Design review of a minibinder against a halobacterial CTP/GMP synthase operon protein

The starting design is a helical minibinder of 77 residues, and modeling gives it no reliable placement on its target, a CTP/GMP synthase operon protein from Halobacteria. All structures and effects on binding described here are computed, and none has been checked by experiment.

Target sequence: MSMDAIVAGPDEDDIGEALEAAGADVARVTGVLSRPTLEEAGVLEAELYVLTDVSEATTIPIVCDLNDEIRTVVYARETIPDFIKGQLDLAVDPQLMDAAVVADELTS

Starting binder sequence: SAEEMAKRIKDYIQQMGARNLEPNYRLLKRKLEMDIKEVEKAGNDPKLLEELKFFVKVLDEAYEKRKKELEEEAKNQ

Predicted complex (target, then binder):
Amino acid sequence: MSMDAIVAGPDEDDIGEALEAAGADVARVTGVLSRPTLEEAGVLEAELYVLTDVSEATTIPIVCDLNDEIRTVVYARETIPDFIKGQLDLAVDPQLMDAAVVADELTS
Amino acid sequence: SAEEMAKRIKDYIQQMGARNLEPNYRLLKRKLEMDIKEVEKAGNDPKLLEELKFFVKVLDEAYEKRKKELEEEAKNQ
Repeated sequence: MSMDAIVAGPDEDDIGEALEAAGADVARVTGVLSRPTLEEAGVLEAELYVLTDVSEATTIPIVCDLNDEIRTVVYARETIPDFIKGQLDLAVDPQLMDAAVVADELTS
Repeated sequence: SAEEMAKRIKDYIQQMGARNLEPNYRLLKRKLEMDIKEVEKAGNDPKLLEELKFFVKVLDEAYEKRKKELEEEAKNQ
């Protein structure tokens, strides 16, 4: 049984690869994201949403509105905007924790 | 450097809010404890072992400080 995850943004620090290695089914989306784009990526059924591009931080409230069961994670080096901090389950700095450790936590 | 890493740990914890402080603390704590176990098993780098234990202390102190701040905020609302 595999976890359905969405990785939104570039995978420069390998969280998407690490999730796949840990057995998750990863849908990858990039660019300017919208409610239809997130729905096409499977957000209504996904178990995990990982944002790697903080410029798309407004997707966090959108994702939470579309799926109130989803776990929300930011995996990014930049400072996290204040308005999403209350809706995140994890907010991880890749410089402190590598993707393998984080993926093991998210898939266990 | 150890000083840069300690600052990074403090800054990381300081940005946490009520929902995510505990899970992020547990995750970083677990990671550091795993690193300590690996260095102890190898037994060949006592300086690194001391640094990792220092990072755990920094993390624990930052966590307790942030936890008290968030508890005081909730109490005054």

Each trial makes one or more substitutions in the template, meaning the best design so far, and is compared with it. Substitutions are always in the binder.

Trial 1 makes Asn24→Ser in the binder's second helix, where the uncertain starting pose leaves the asparagine's contacts unknown. Predicted affinity is higher, and this design becomes the template. The binder now has a defined pose, with Ser24 hydrogen bonded to the backbone of target Ala91. The shorter side chain may let the helix approach this target strand while still offering it a polar partner.

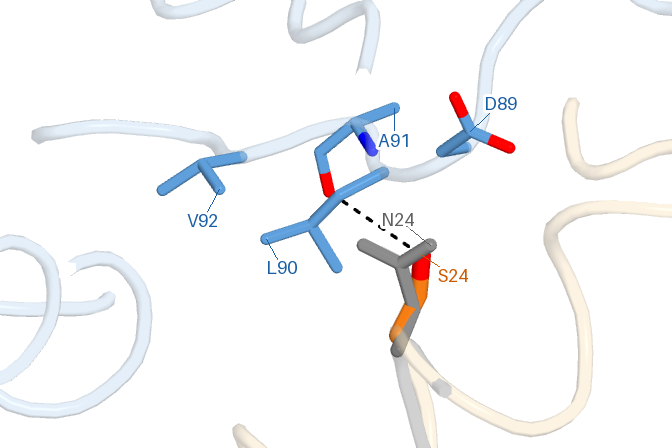
Asn24→Ser near target Asp89, Leu90, Ala91 and Val92, with the old side chain gray, the new one orange and target residues blue. In every panel, a dashed line is a polar contact in that particular model; the text counts only contacts that most of the models share.

Trial 2 combines Arg8→Asn and Ser24→Tyr. Arg8, in the first helix, forms a salt bridge with target Asp93, hydrogen bonds to Gln95 and the Arg77 backbone, and rests against Gln95 and Leu96. Ser24 supplies the bond to Ala91. The variant ranks far lower and cannot be placed reliably. Asparagine lacks arginine's charge and reach, and tyrosine may crowd the strand, so either could be responsible.

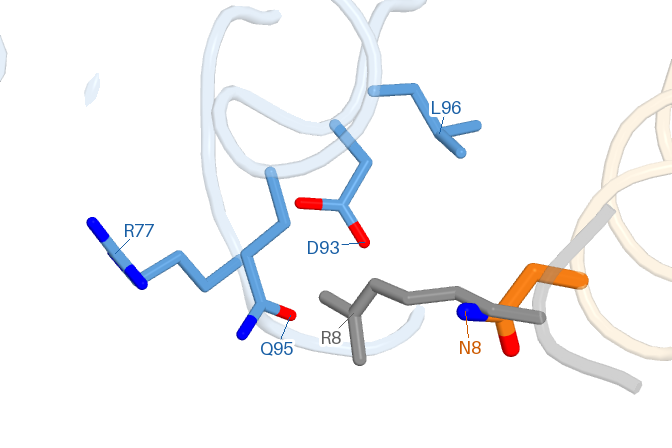
Arg8→Asn with target Arg77, Asp93, Gln95 and Leu96.

In trial 3, Leu28→Tyr replaces a second-helix residue lying against target Leu96 and Met97. Predicted affinity is lower. Tyrosine touches the same pair, but binder Arg8 loses contact with target Leu96, Tyr12 with Asp93, and Gln15 its backbone hydrogen bond to Lys85. The larger ring probably nudges the first helix out of position.

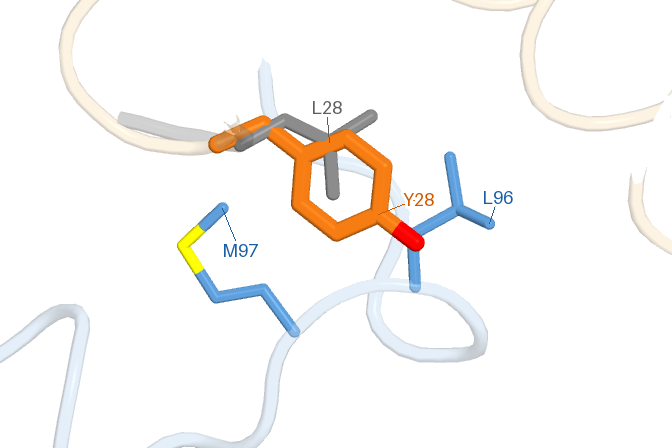
Leu28→Tyr beside target Leu96 and Met97.

Trial 4 pairs Leu27→Glu with Leu28→Tyr. Leu27 sits against target Leu90, Met97 and Glu105, next to Leu28's contact with Leu96 and Met97. This design ranks lower than the template, and its pose is uncertain. Glutamate would put a negative charge beside nonpolar side chains and another acid, a likely mismatch, although the tyrosine is already unfavorable alone.

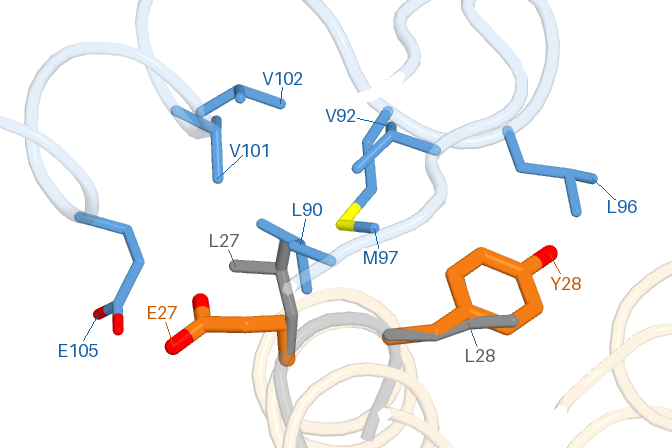
Leu27→Glu and Leu28→Tyr among target residues including Leu90, Leu96, Met97 and Glu105.

Trial 5 makes Gly17→Asn and Asn20→Gly. Gly17 lies in the loop between the first two helices and has no consistent target contact, while Asn20 hydrogen bonds to the backbone of target Lys85 and Leu88. Predicted affinity is far lower, with no dependable pose. Glycine at 20 removes the side chain and may loosen the second helix, and the loop may need glycine's flexibility at 17. The effects cannot be separated.

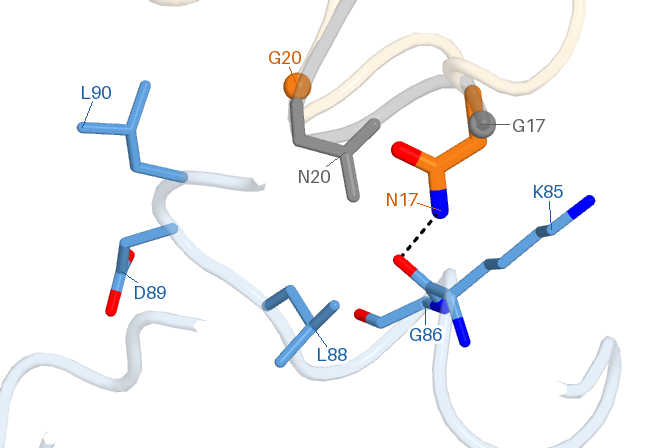
Asn20→Gly and Gly17→Asn with target Lys85, Gly86, Leu88, Asp89 and Leu90.

Trial 6 introduces Met16→Phe and Leu28→Phe. Met16 reaches from the loop to target Ala91, and Leu28 meets Leu96 and Met97. The pair ranks lower, and the model no longer settles on a placement. Both positions stay hydrophobic, which suggests that a rigid ring is the poorer shape at one or both.

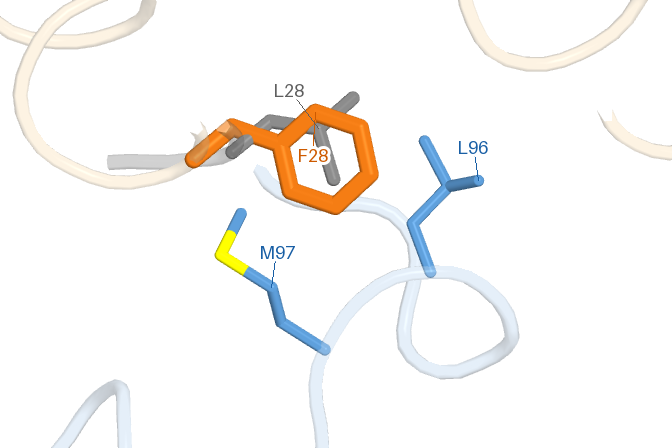
Leu28→Phe beside target Leu96 and Met97.

Trial 7 changes neighbors, Gln15→Met and Met16→Arg. Gln15 touches target Ile80, hydrogen bonds to its backbone and has a backbone hydrogen bond to Lys85, while Met16 covers Ala91. Predicted affinity is lower, and the new contacts cannot be read with confidence. Methionine cannot replace glutamine's side-chain hydrogen bonding, and arginine brings charge to a nonpolar contact. Either may contribute.

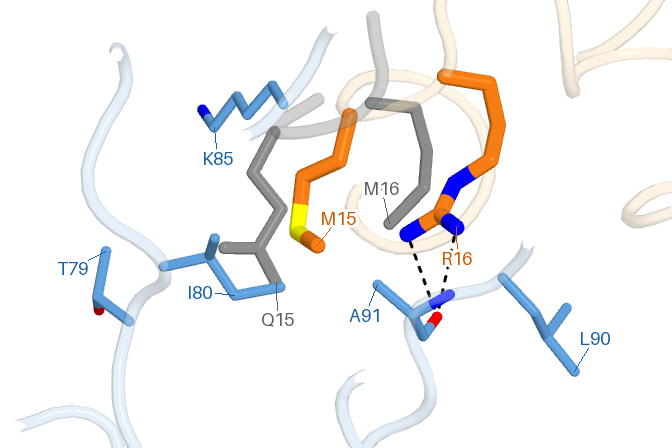
Gln15→Met and Met16→Arg with target Thr79, Ile80, Lys85, Leu90 and Ala91.

In trial 8, Pro23→Tyr alters a second-helix residue that only grazes target Asp89 and Leu90. The ranking is essentially unchanged, so the template keeps proline. Tyrosine lies against Leu90 and Glu105 and hydrogen bonds to the latter, and binder Gln15 gains contact with target Thr79. However, the Ser24 bond to Ala91 and the Arg8 contact with Leu96 disappear, so gains and losses plausibly cancel.

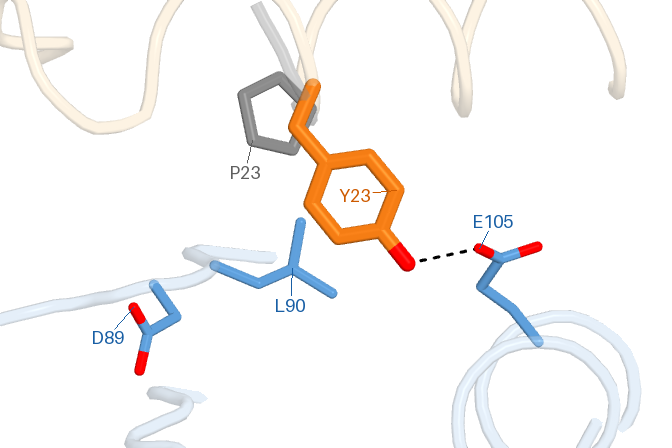
Pro23→Tyr near target Asp89, Leu90 and Glu105.

Trial 9 makes Tyr12→Pro and Arg30→Trp. Tyr12, in the first helix, hydrogen bonds to the backbone of target Ala91 and spreads across Ala91, Val92, Asp93, Leu96 and Met97. Arg30 forms a salt bridge with target Glu105. The design ranks far lower and has no trustworthy pose. Proline removes a broad aromatic contact and probably disrupts the helix, while tryptophan gives up the charge pair. Their separate costs are unknown.

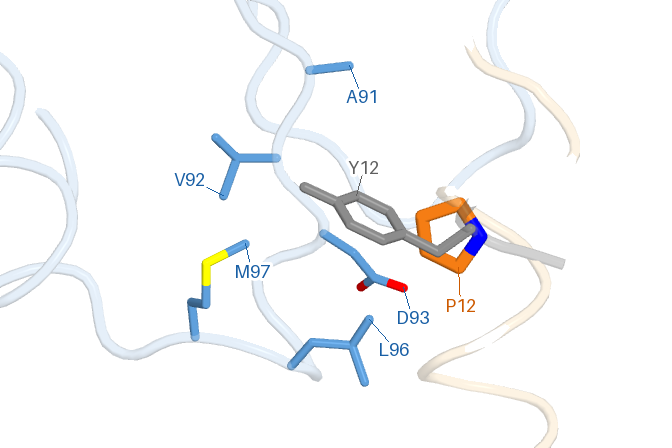
Tyr12→Pro, laid onto the earlier design's pose, with target Ala91, Val92, Asp93, Leu96 and Met97.

Trial 10 combines Asn20→Thr and Lys31→Gly, both in the second helix. Asn20 bonds to the backbone of target Lys85 and Leu88, and Lys31 leans on Met97. Predicted affinity is far higher, and both substitutions enter the template. Thr20 nestles against target Leu88 and Leu90, while Gly31 just brushes Val101. Binder Arg19 gains a hydrogen bond to the Leu88 backbone, and binder Leu27 and Met34 reach Val102 and Val101, respectively. Threonine's methyl group may suit the leucines, and removing the lysine may let the helix lie closer, but neither substitution can be credited alone.

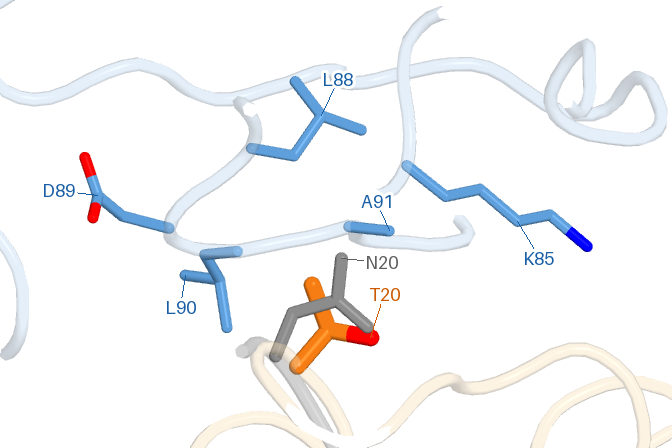
Asn20→Thr with target Lys85, Leu88, Asp89, Leu90 and Ala91.

Trial 11 makes Leu59→Ala in the third helix, at a position with no persistent target contact. The design ranks higher and becomes the template. Alanine also stays off the target, but binder Ile9 now touches target Leu96 and Gln15 touches Thr79, while Leu28 leaves Leu96. The effect seems indirect, perhaps a change in how the binder's helices fit together.

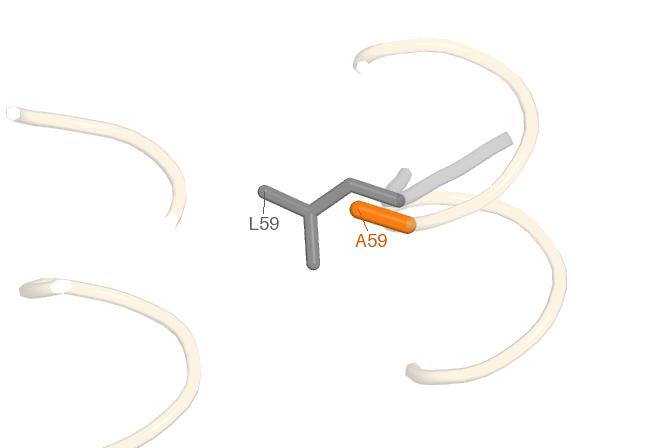
Leu59→Ala, with no target residue close enough to draw.

Trial 12 tests Phe55→Asp, another third-helix position without a lasting target contact. Predicted affinity is about the same, and the substitution is not kept. Aspartate does not engage the target either. Binder Met5 and Leu28 pick up contact with target Leu96, without evident benefit.

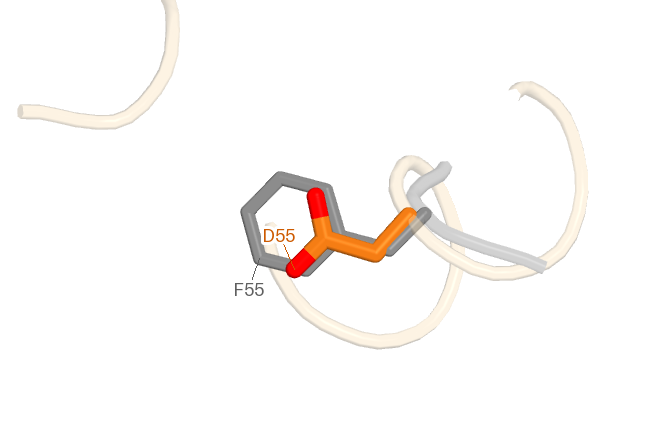
Phe55→Asp, with no target residue near enough to show.

In trial 13, Lys57→Val replaces a third-helix lysine that likewise has no regular partner on the target. The ranking holds level, and the template keeps lysine. No contacts change, consistent with a position outside the interface.

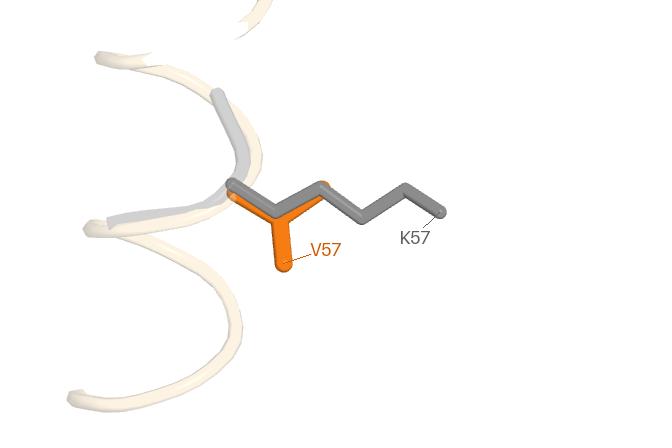
Lys57→Val, with no target residue within drawing distance.

Trial 14 makes Thr20→Arg, replacing the threonine that rests on target Leu88 and Leu90. Predicted affinity is far lower. Arginine hydrogen bonds to the Lys85 backbone and lies along Asp89 and Leu90. Binder Arg19 gains a bond to the target Gly86 backbone and Leu27 reaches Val101, but Tyr12 loses its packing against Ala91 and Val92, and Ile9 leaves Leu96. The long side chain appears to shift the binder, gaining contacts at the expense of the first helix's fit.

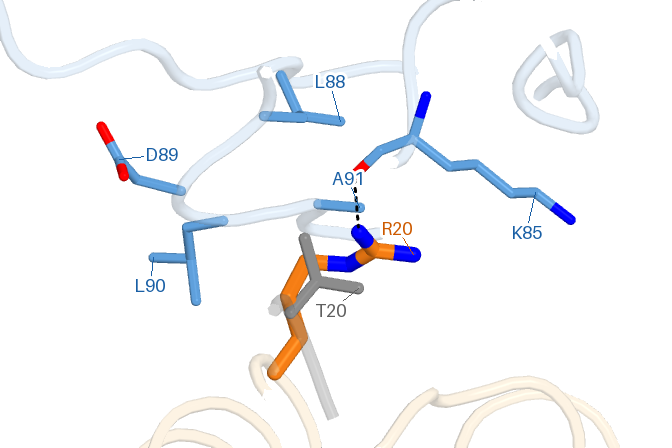
Thr20→Arg with target Lys85, Leu88, Asp89, Leu90 and Ala91.

Trial 15 tests Gln15→Trp. In this template the glutamine touches target Thr79 and Ile80 and retains its hydrogen bonds with Ile80 and Lys85. The variant ranks about the same and is not carried forward. Tryptophan preserves those bonds, adds one to Asp82, and lies against Ile80, Lys85 and Ala91. These additions may be offset by the lost Thr79 contact and by binder Arg66 coming near target Lys85, which is also positive.

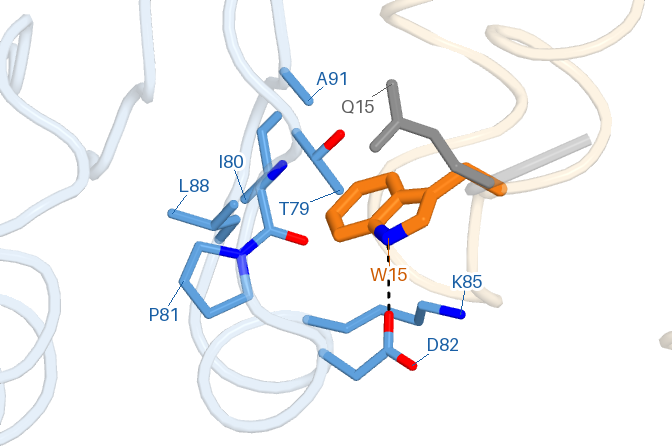
Gln15→Trp among target residues including Thr79, Ile80, Asp82, Lys85 and Ala91.

Trial 16 combines Arg8→Gln with Gln15→Trp. Gln15 has the contacts just described, and Arg8 still engages target Asp93, Gln95, Leu96 and the Arg77 backbone, despite the like charge of Arg77 nearby. Predicted affinity is far lower. Gln8 only skims Gln95 and Leu96, with no salt bridge or hydrogen bonds, and binder Ile9 loses Leu96. Trp15 sits much as before, though without its bond to Ile80. Since the tryptophan alone is neutral, the drop points to the loss of Arg8's charge and reach.

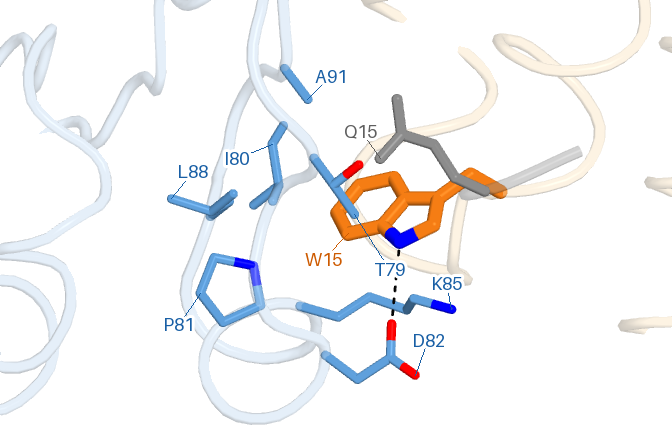
Gln15→Trp in the paired variant, with target residues including Ile80, Asp82, Lys85 and Ala91.

Trial 17 makes Met16→Val in the loop, where methionine covers target Ala91. The design ranks far lower. Valine hardly reaches Ala91. Binder Thr20 now touches that residue and bonds to the Leu88 backbone, and Leu28 regains Leu96, but Arg19 loses both its bond and its packing with Leu88, and Gln15 leaves Thr79. A short, branched side chain probably cannot fill methionine's space, and the surrounding residues rearrange.

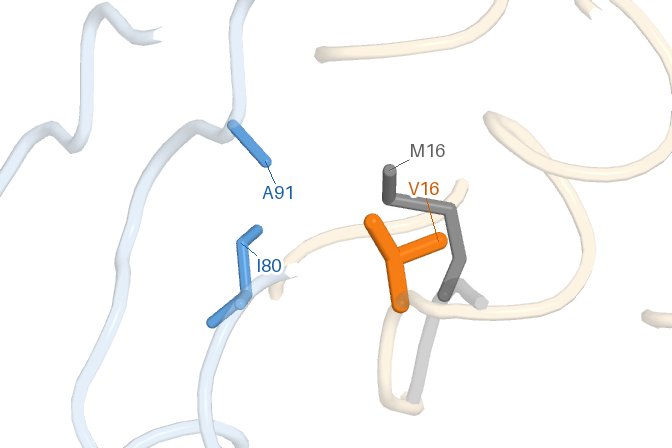
Met16→Val near target Ile80 and Ala91.

The best design overall is the template from trial 11, carrying Asn20→Thr, Asn24→Ser, Lys31→Gly and Leu59→Ala. It ranks far higher than the starting design, and its interface is predicted with confidence.

Final binder sequence: SAEEMAKRIKDYIQQMGARTLEPSYRLLKRGLEMDIKEVEKAGNDPKLLEELKFFVKVADEAYEKRKKELEEEAKNQ

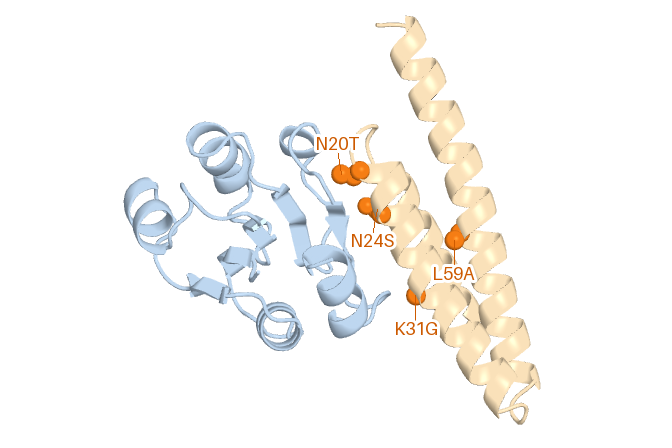
The whole final complex, with the target pale blue, the binder pale orange and side chains that differ from the start as orange spheres.

The predictions favor a binder that lays two helices and their connecting loop over the target's Leu90 to Val92 strand and the nearby nonpolar surface of Leu88, Leu96, Met97, Val101 and Val102. In the binder's first helix, they favor a long, positive side chain at 8 to meet target Asp93, and a tyrosine at 12 that both covers the surface and bonds to the Ala91 backbone, although Tyr12 is never changed alone. Position 15 accepts glutamine or tryptophan, each able to donate a hydrogen bond to the backbone of target Ile80. Position 16 does best with methionine's flexible, nonpolar reach.

Along the second helix, the favored pattern is a compact threonine at 20, a small hydrogen-bonding serine at 24, and leucines at 27 and 28. Binder Arg30 pairs with target Asp104 and Glu105, Met34 covers Val101, and the loop's Arg19 pairs with Asp89. Glycine at 31 is supported only together with Thr20. Away from the interface, alanine at 59 improves predicted affinity, while the substitutions tried at 55 and 57 make little difference.

The predictions argue most directly against shortening Arg8 or Met16, and against arginine at 20 or tyrosine at 28. Paired substitutions also cast doubt on proline at 12, bulk at 24 and an acid at 27. Added contacts alone do not raise predicted affinity, so a substitution is best judged by what it displaces as well as by what it touches.